# An antibody Fv against a bacterial PadR-domain protein

The starting design was an antibody Fv set against the helices and strands of a bacterial target, the transcription regulator PadR N-terminal domain-containing protein. All structures and binding outcomes here were computed, and none was measured in an assay.

Target sequence: MKNHRELLKGSTDHLLLSLIEQEPTYGYQLIKEIGKRSGGYFQFKESTLYPALHRLENEGFIEGKWERLPNGQERRYYYLTESGRRVLNEKRNEWLGFSAAVNLVIEPVKVSEGVKF

Starting design: VH: QVQLVQSGAEVKKPGSSVKVSCKASGYTFTNYGISWVRQAPGQGLEWIGGIDTSSGTTNYNAKFQGRVTITVDKSTTTAYMELSSLRSEDTAVYFCARSVGRKSFEYLGVWGQGTTVTVSS VL: DIQMTQSPSSLSASVGDRVTITCKASQSIYDELAWYQQKPGKAPKFLIYAASTLHSGVPDRFSGSGSGTDFTLTISSLQPEDFATYFCQQSELLPLTFGQGTKLEIK

Computed backbone of the complex, before any changes:
């Protein structure tokens, strides 16, 4: 079995940007949500996620704001910026193109369409 | 070239107020938050509060609640911290610091030189 | 408020030594932990954020580790300019809070 952590490294930024686009959130919630949505396939370590979040923030793709929670605590939530949306769209398109090309090579030609090589 | 320059030392009486300025240069002022941190003689660091320089939204340490006001003047790229009802235990060096991350003040990447405030009778 | 407790309060070491400083949070702060260096009469200098990421320009003899409540700053080969007081700071919840400091002195 391949180490799916190596595959995760290539995808971390657009996973984070995609979840933040859907709903402003904070670091620990991102770990939980990625794990939940991937059915446990992605198991982010905090040591991977938090540096990526702060790099994305420093590059201006996300920004943090302090939000008051119902329990009175103030926690930092991440929001997607306009430049973050552009980068997310670029990475999403790159992934779609890459995965389509890989699938053309790996997937067998369907016999039901009558063409065989 | 990112720089924060603070106003000079102050000597104050108990019960009075002090207002410290922090002039920012070398970057887009409204892109980064400003925090105020103090250090009593021989002591550690204590966060007073911070401000989103774009919106003016402030967050204060409850320890200073009711006594501190943090403001910005965007036209002069200057942040201010005013502390009222001064006590002798407010004697400290007061620092302003700019956040590393945009619109936040969680990690303090650039610091002013500090302003000594002495409160004595 | 999240309390940050450093140990030791002070230590003496020689140039070339490997030193470690620890920081404990009163509750989980995940990886939202920074380290600062402060020399007498100067403002703090930012070293490390997100527990383990070196700030730009910080020598690689500095390293940070840990997650949750227990964190460590390590200087792998102490240099003369490293004698200072070191502070940790959590940024998970407001108010931001600092450890009480660890003074690193020349032996």
């Amino acid at each position: 079995m391949k180490n799916h952590r190596e595959l995760l490294k290539g995808s971390t930024d657009h996973l984070l940007l995609s979840l933040i686009e859907q709903e402003p959130t904070y670091g620990y919630q991102l770990i939980k949500e990625i794990g939940k949505r991937s059915g446990g396939y992605f198991q982010f370590k905090e040591s991977t996620l938090y540096p990526a979040l702060h790099r994305l923030e420093n590059e201006g793709f996300i920004e943090g704001k302090w939000e008051r929670l119902p329990n009175g605590q103030e926690r930092r939530y991440y929001y997607l910026t306009e430049s973050g949306r552009r980068v997310l769209n670029e990475k999403r398109n790159e992934w779609l193109g890459f995965s389509a090309a890989v699938n053309l090579v790996i997937e067998p030609v369907k016999v039901s369409e009558g063409v065989k090589f | 070239q990112v720089q924060l320059v603070q106003s000079g030392a102050e000597v104050k009486k108990p019960g009075s107020s002090v207002k410290v300025s922090c002039k920012a240069s070398g970057y887009t002022f409204t892109n980064y938050g400003i925090s105020w941190v103090r250090q009593a003689p021989g002591q550690g660091l204590e966060w007073i509060g911070g401000i989103d320089t774009s919106s003016g939204t402030t967050n204060y340490n409850a320890k200073f609640q009711g006594r501190v006001t943090i403001t910005v003047d965007k036209s002069t790229t200057t942040a201010y911290m005013e502390l009222s009802s001064l006590r002798s235990e407010d004697t400290a060096v007061y620092f302003c610091a700019r956040s590393v991350g945009r619109k936040s003040f969680e990690y303090l990447g650039v610091w002013g030189q500090g302003t000594t405030v002495t409160v004595s009778s | 408020d999240i309390q940050m407790t450093q140990s030791p309060s002070s230590l003496s070491a020689s140039v070339g030594d490997r030193v470690t400083i620890t920081c404990k949070a009163s509750q989980s702060i995940y990886d939202e932990l920074a380290w600062y260096q402060q020399k007498p009469g100067k403002a703090p200098k930012f070293l490390i954020y997100a527990a383990s990421t070196l700030h730009s320009g910080v020598p690689d003899r500095f390293s940070g580790s840990g997650s949750g409540t227990d964190f460590t700053l390590t200087i792998s080969s102490l240099q003369p300019e490293d004698f200072a007081t070191y502070f940790c700071q959590q940024s998970e919840l407001l108010p931001l809070t600092f450890g009480q400091g660890t003074k690193l002195e020349i032996k």

HC and LC mark the binder's heavy and light chains, each numbered sequentially rather than by an antibody scheme.

On the helical side, LC Tyr30, Asp31, Glu32 and Ala50 gathered around target Tyr50, while HC Tyr107 and LC Tyr49 lay against target His54. Along the strands, HC Phe105, LC Leu94 and LC Leu96 met target Trp66. LC Glu92 formed a salt bridge with target Arg75, and HC Glu106 and LC Glu32 paired with target Arg76.

Each candidate was built from and compared with the template, meaning the best design up to that point.

## LC D31A

Predicted affinity rose sharply with LC D31A, in CDR-L1. The aspartate had hydrogen-bonded to the backbone of target Ser47, but it also held a negative charge close to target Glu46. Alanine gave up that bond while staying against target Glu46 and Tyr50. Elsewhere, LC Ser67 settled against target Glu46 and HC Arg102 reached target Gly60. Relief of charge repulsion probably outweighed the lost bond. This candidate became the template.

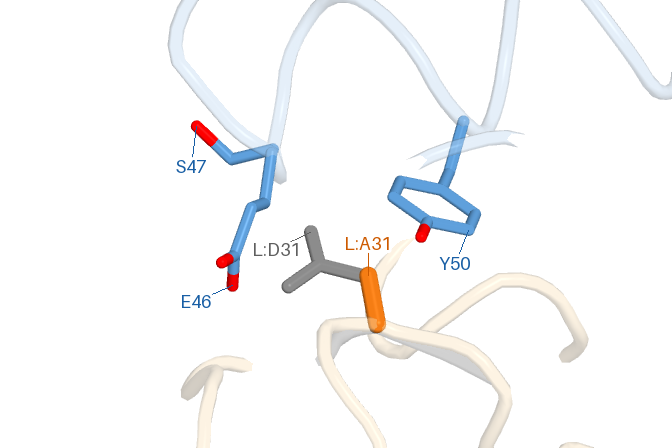
LC D31A, with the old side chain in gray, the new one in orange, and target Glu46, Ser47 and Tyr50 in blue. Throughout, dashed lines are the polar contacts of just the one model drawn; the description keeps to bonds found in a majority of the models.

## HC N59V and LC Y30L

The predicted effect of HC N59V with LC Y30L was strongly negative. In CDR-H2, valine could not make the asparagine's hydrogen bond to target Glu74 and found no lasting contact. In CDR-L1, leucine still touched target Tyr28, Glu46 and Tyr50, but offered these neighbors no aromatic ring. Either loss could have been responsible, and the template was kept.

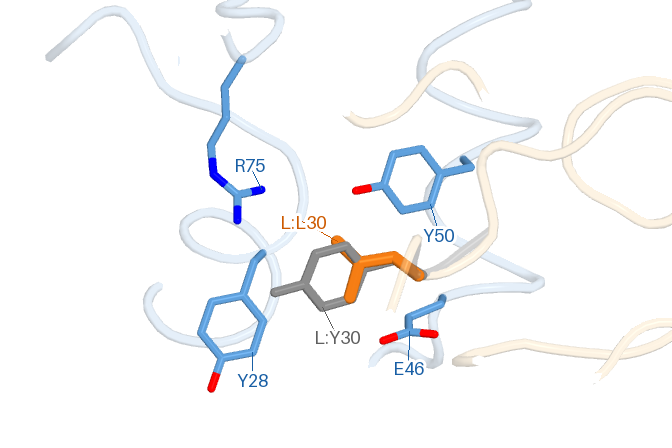
LC Y30L beside target Tyr28, Glu46, Tyr50 and Arg75.

## HC L108M and LC A50V

Together, HC L108M and LC A50V raised predicted affinity. In CDR-L2, valine kept the alanine's contacts with target Tyr50 and Pro51 and extended to His54, which LC Tyr49 no longer lay against. HC position 108, in CDR-H3, stayed clear of the target, although HC Arg102 gained contact with target Asn58 and HC Glu106 with target Trp66. Fuller coverage of the helix by valine is a plausible cause, but the swaps were not separated. Both were carried forward.

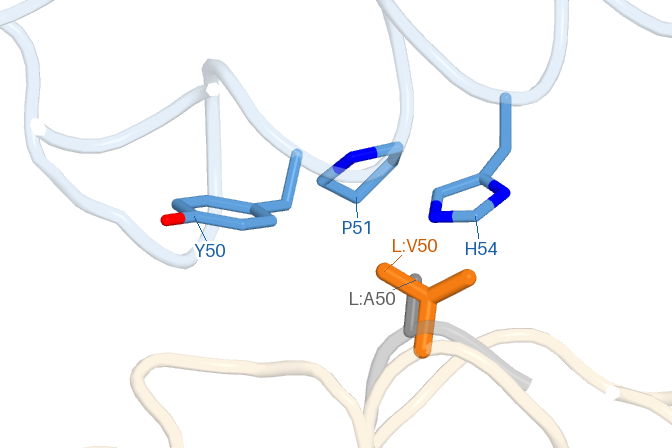
LC A50V with target Tyr50, Pro51 and His54.

## HC S99G and LC I29V

Combining HC S99G and LC I29V had a positive predicted effect. Neither position, in CDR-H3 and CDR-L1 respectively, had a stable contact with the target before or after, so direct contacts do not explain the gain. LC Glu92 did come to rest against target Arg75, perhaps because the smaller residues let the loops shift. Both swaps entered the template.

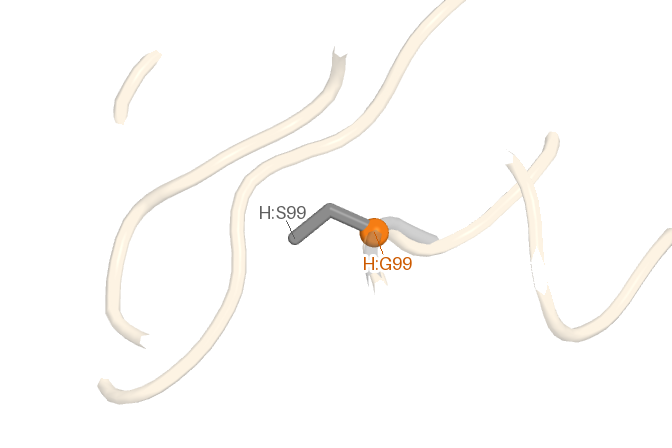
HC S99G, with no target residue near enough to be drawn.

## LC L93W

Predicted affinity held about level with LC L93W. The CDR-L3 leucine had touched target Gln73 and Arg75, and tryptophan reached Leu69 as well. LC Glu92, however, lost its close fit against target Arg75, which may have offset the added surface. The swap was not kept.

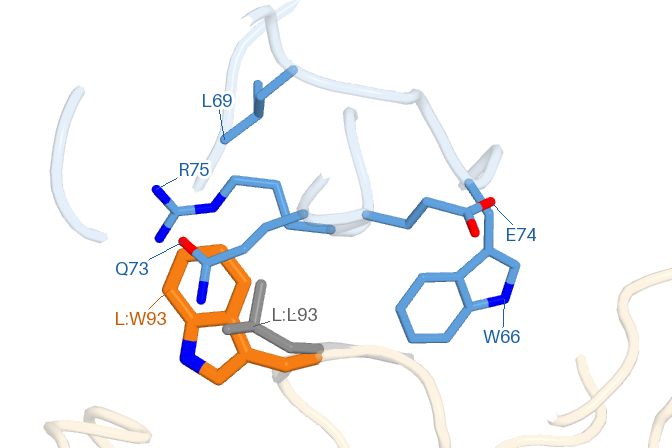
LC L93W among target Trp66, Leu69, Gln73, Glu74 and Arg75.

## HC K103R and LC L94K

For HC K103R with LC L94K, the predicted effect was neutral. The CDR-H3 arginine turned a contact with target Glu63 into a salt bridge. The CDR-L3 lysine added a bridge to target Glu74 while keeping the backbone hydrogen bond there and the contact with Trp66. Meanwhile, HC Asn59 lost its bond to target Glu74 and HC Phe105 left target Trp66. The new interactions seem to have been traded for old ones, and the template stood.

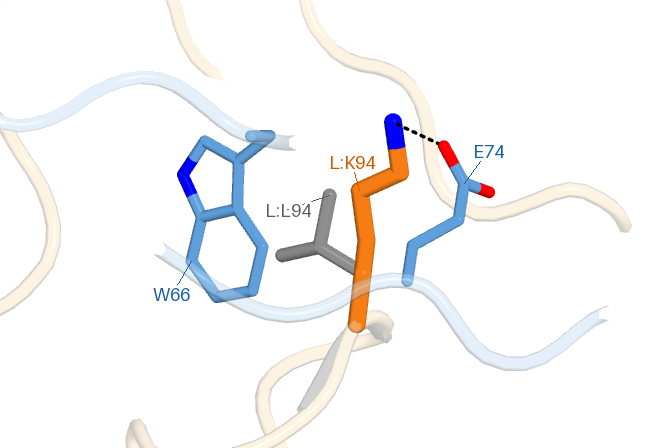
LC L94K next to target Trp66 and Glu74.

## LC Y49L and LC L96K

Predicted affinity fell when LC Y49L was paired with LC L96K. The framework tyrosine had only grazed target Asn58, so its replacement gave up little direct contact. In CDR-L3, lysine lost the leucine's contact with target Trp66, and HC Glu106 also came away from that ring. Loss of nonpolar cover on the tryptophan is the likelier cause, though it was not isolated. Neither swap was retained.

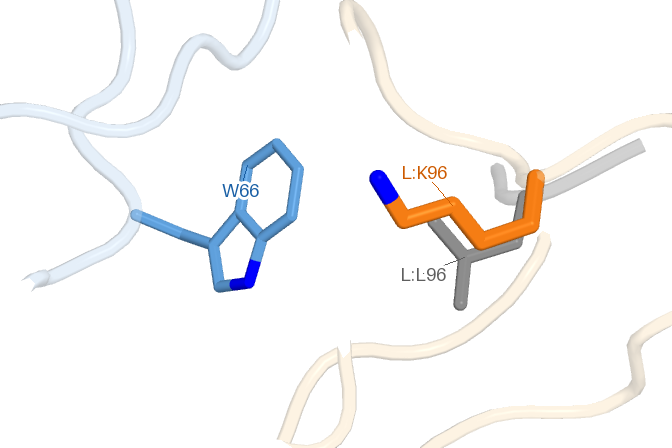
LC L96K and target Trp66.

## HC S104G and LC V50I

HC S104G with LC V50I left predicted affinity essentially unchanged. The CDR-H3 serine had just brushed target Glu57 and Arg76, and glycine stayed in marginal contact with Arg76. Isoleucine met target Tyr50, Pro51 and His54 as valine had, suggesting that its extra carbon found little more to cover. The template remained as it was.

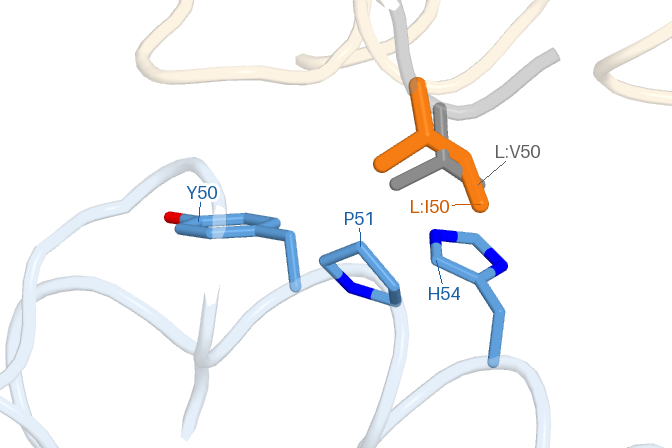
LC V50I beside target Tyr50, Pro51 and His54.

## HC G101N

The CDR-H3 swap HC G101N made no appreciable difference to predicted affinity. Glycine had only skimmed target Glu57 and Asn58, whereas asparagine lay against both and hydrogen-bonded to target His54 and Glu57. The contacts do not explain the flat result, though the cost of stripping water from polar groups may have cancelled the new bonds. Glycine stayed.

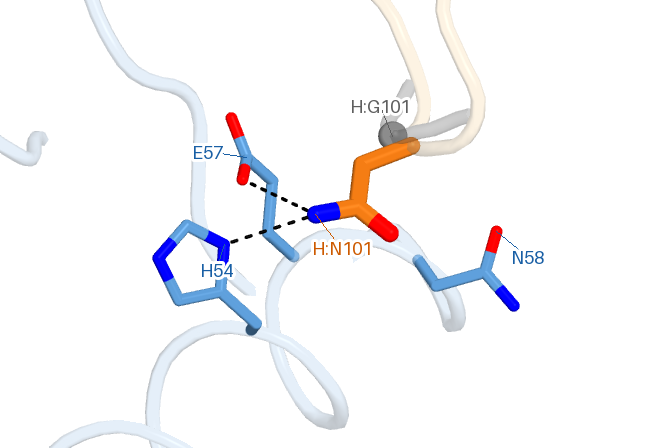
HC G101N with target His54, Glu57 and Asn58.

## LC Y30D

On its own, LC Y30D had a negative predicted effect. Aspartate still touched target Glu46 and Tyr50, and hydrogen-bonded to the latter, but it lost target Tyr28 and brought a like charge close to Glu46. LC Glu92 also loosened against target Arg75. As at LC position 31, an acid appeared poorly suited to this patch, and losing the ring may have added to the cost. The template kept its tyrosine.

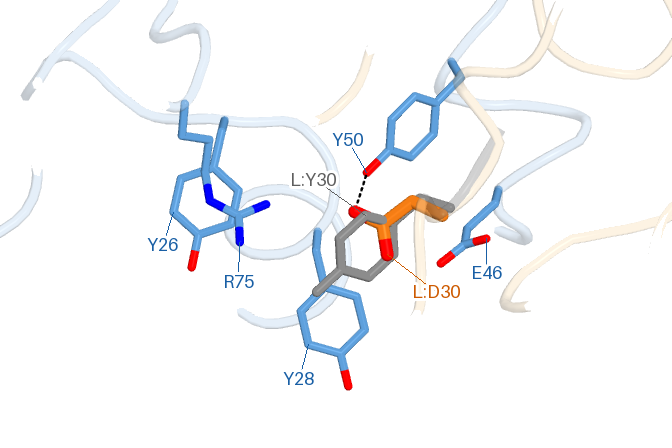
LC Y30D among target Tyr26, Tyr28, Glu46, Tyr50 and Arg75.

## LC V50A and LC E92L

With LC V50A and LC E92L, predicted affinity fell steeply. In CDR-L3, leucine removed the salt bridge to target Arg75 and made only glancing contacts. Alanine no longer reached target His54, although LC Tyr49 returned to it. The lost charge pair probably mattered, but the candidate also undid part of an earlier favorable pair of swaps. It was set aside.

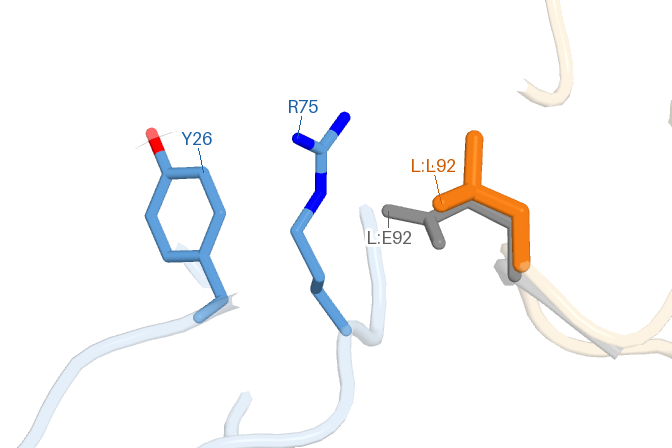
LC E92L near target Tyr26 and Arg75.

## LC V50A and LC E92F

Pairing LC V50A with LC E92F also gave a strongly negative predicted effect. Phenylalanine rested against target Tyr28 and Arg75 without replacing the salt bridge, and alanine touched only target Tyr50. HC Asn59 lost contact with target Trp66, as did LC Leu93 with target Arg75. An aromatic ring apparently could not compensate, and the template was unchanged.

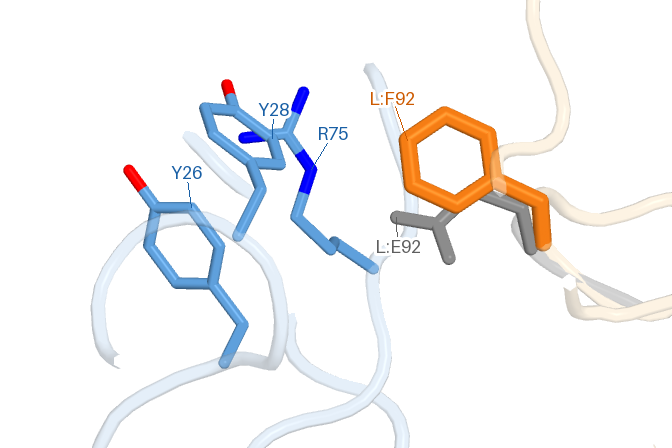
LC E92F with target Tyr26, Tyr28 and Arg75.

## HC S104I and LC E92F

A large fall in predicted affinity followed HC S104I with LC E92F. Isoleucine made firmer contact with target Glu57, while phenylalanine lay against target Arg75 with no charge to offer it. HC Asn59 again left target Trp66. Because LC Val50 was intact this time, the result pointed more strongly to the missing glutamate as the shared cause. Both swaps were dropped.

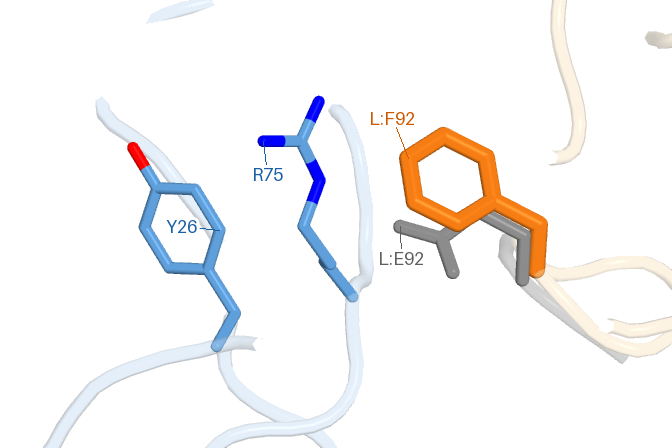
LC E92F beside target Tyr26 and Arg75.

## HC Y107R and LC E92D

The predicted effect was negative for HC Y107R with LC E92D. The shorter acid kept the salt bridge to target Arg75 but no longer lay closely against it. In CDR-H3, arginine kept contact with target His54, added a hydrogen bond to it and bridged to target Glu57, yet placed a positive charge near target Arg76. Either swap could have hurt. The loss was milder than in candidates with an uncharged LC position 92, consistent with a role for the acid. Neither swap was adopted.

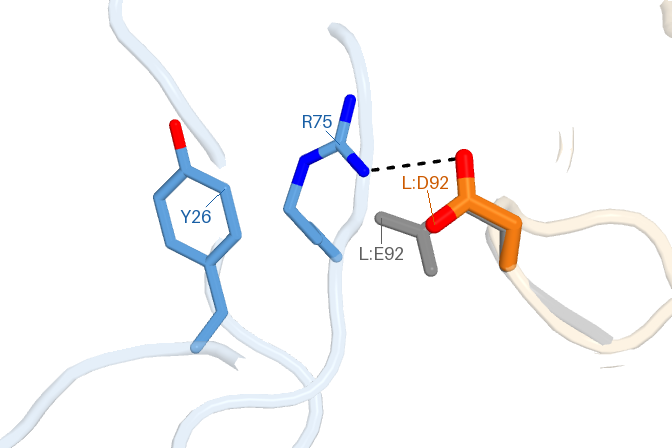
LC E92D near target Tyr26 and Arg75.

## LC V50M and LC E92Y

Predicted affinity dropped far below the template's with LC V50M and LC E92Y. Methionine reached the same target residues as valine, while tyrosine exchanged the salt bridge to target Arg75 for a hydrogen bond. HC Tyr107 and LC Glu32 both lost their hold on target His54. The missing charge and the disturbed histidine site may each have contributed, and the candidate was not kept.

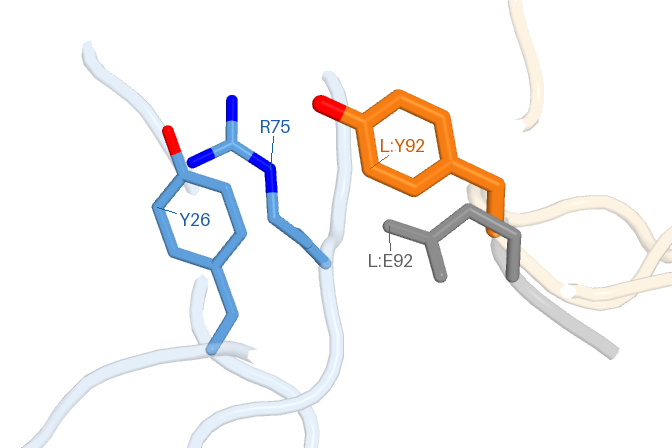
LC E92Y with target Tyr26 and Arg75.

## The final design and what the predictions favor

The best design was the template formed when HC S99G and LC I29V joined LC D31A, HC L108M and LC A50V. Its predicted affinity was far above that of the start, and its interface was modelled with confidence.

Final design: VH: QVQLVQSGAEVKKPGSSVKVSCKASGYTFTNYGISWVRQAPGQGLEWIGGIDTSSGTTNYNAKFQGRVTITVDKSTTTAYMELSSLRSEDTAVYFCARGVGRKSFEYMGVWGQGTTVTVSS VL: DIQMTQSPSSLSASVGDRVTITCKASQSVYAELAWYQQKPGKAPKFLIYVASTLHSGVPDRFSGSGSGTDFTLTISSLQPEDFATYFCQQSELLPLTFGQGTKLEIK

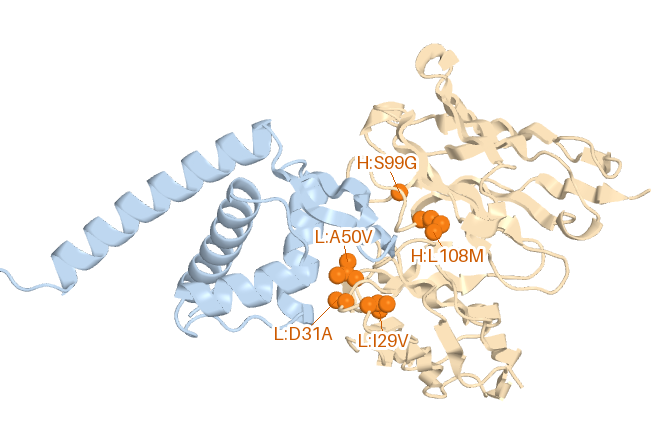
The final complex, with the target in pale blue, the binder in pale orange and the side chains that differ from the start as orange spheres.

On the target's helical side, the predictions favor a small, uncharged residue at LC position 31, the only gain traced to a single swap. They also favor tyrosine at LC position 30, and a branched nonpolar residue such as valine at LC position 50 to cover target Tyr50, Pro51 and His54. HC Tyr107 and LC Glu32 complete the modelled contacts with that histidine.

Along the strands, the evidence came from paired swaps. It most consistently favors glutamate at LC position 92, opposite target Arg75, and more tentatively LC Leu96 against target Trp66 and HC Asn59 bonded to target Glu74. Behind the interface, HC Gly99, HC Met108 and LC Val29 are worth retaining, although their individual contributions are unknown.

The predictions argue against acids near target Glu46, uncharged replacements for LC Glu92, and charge in place of LC Leu96. Extra bulk at LC position 93 and added polar bonds at HC positions 101 and 103 or LC position 94 brought no predicted gain, so matching charges and preserving close nonpolar contact should come before adding new interactions.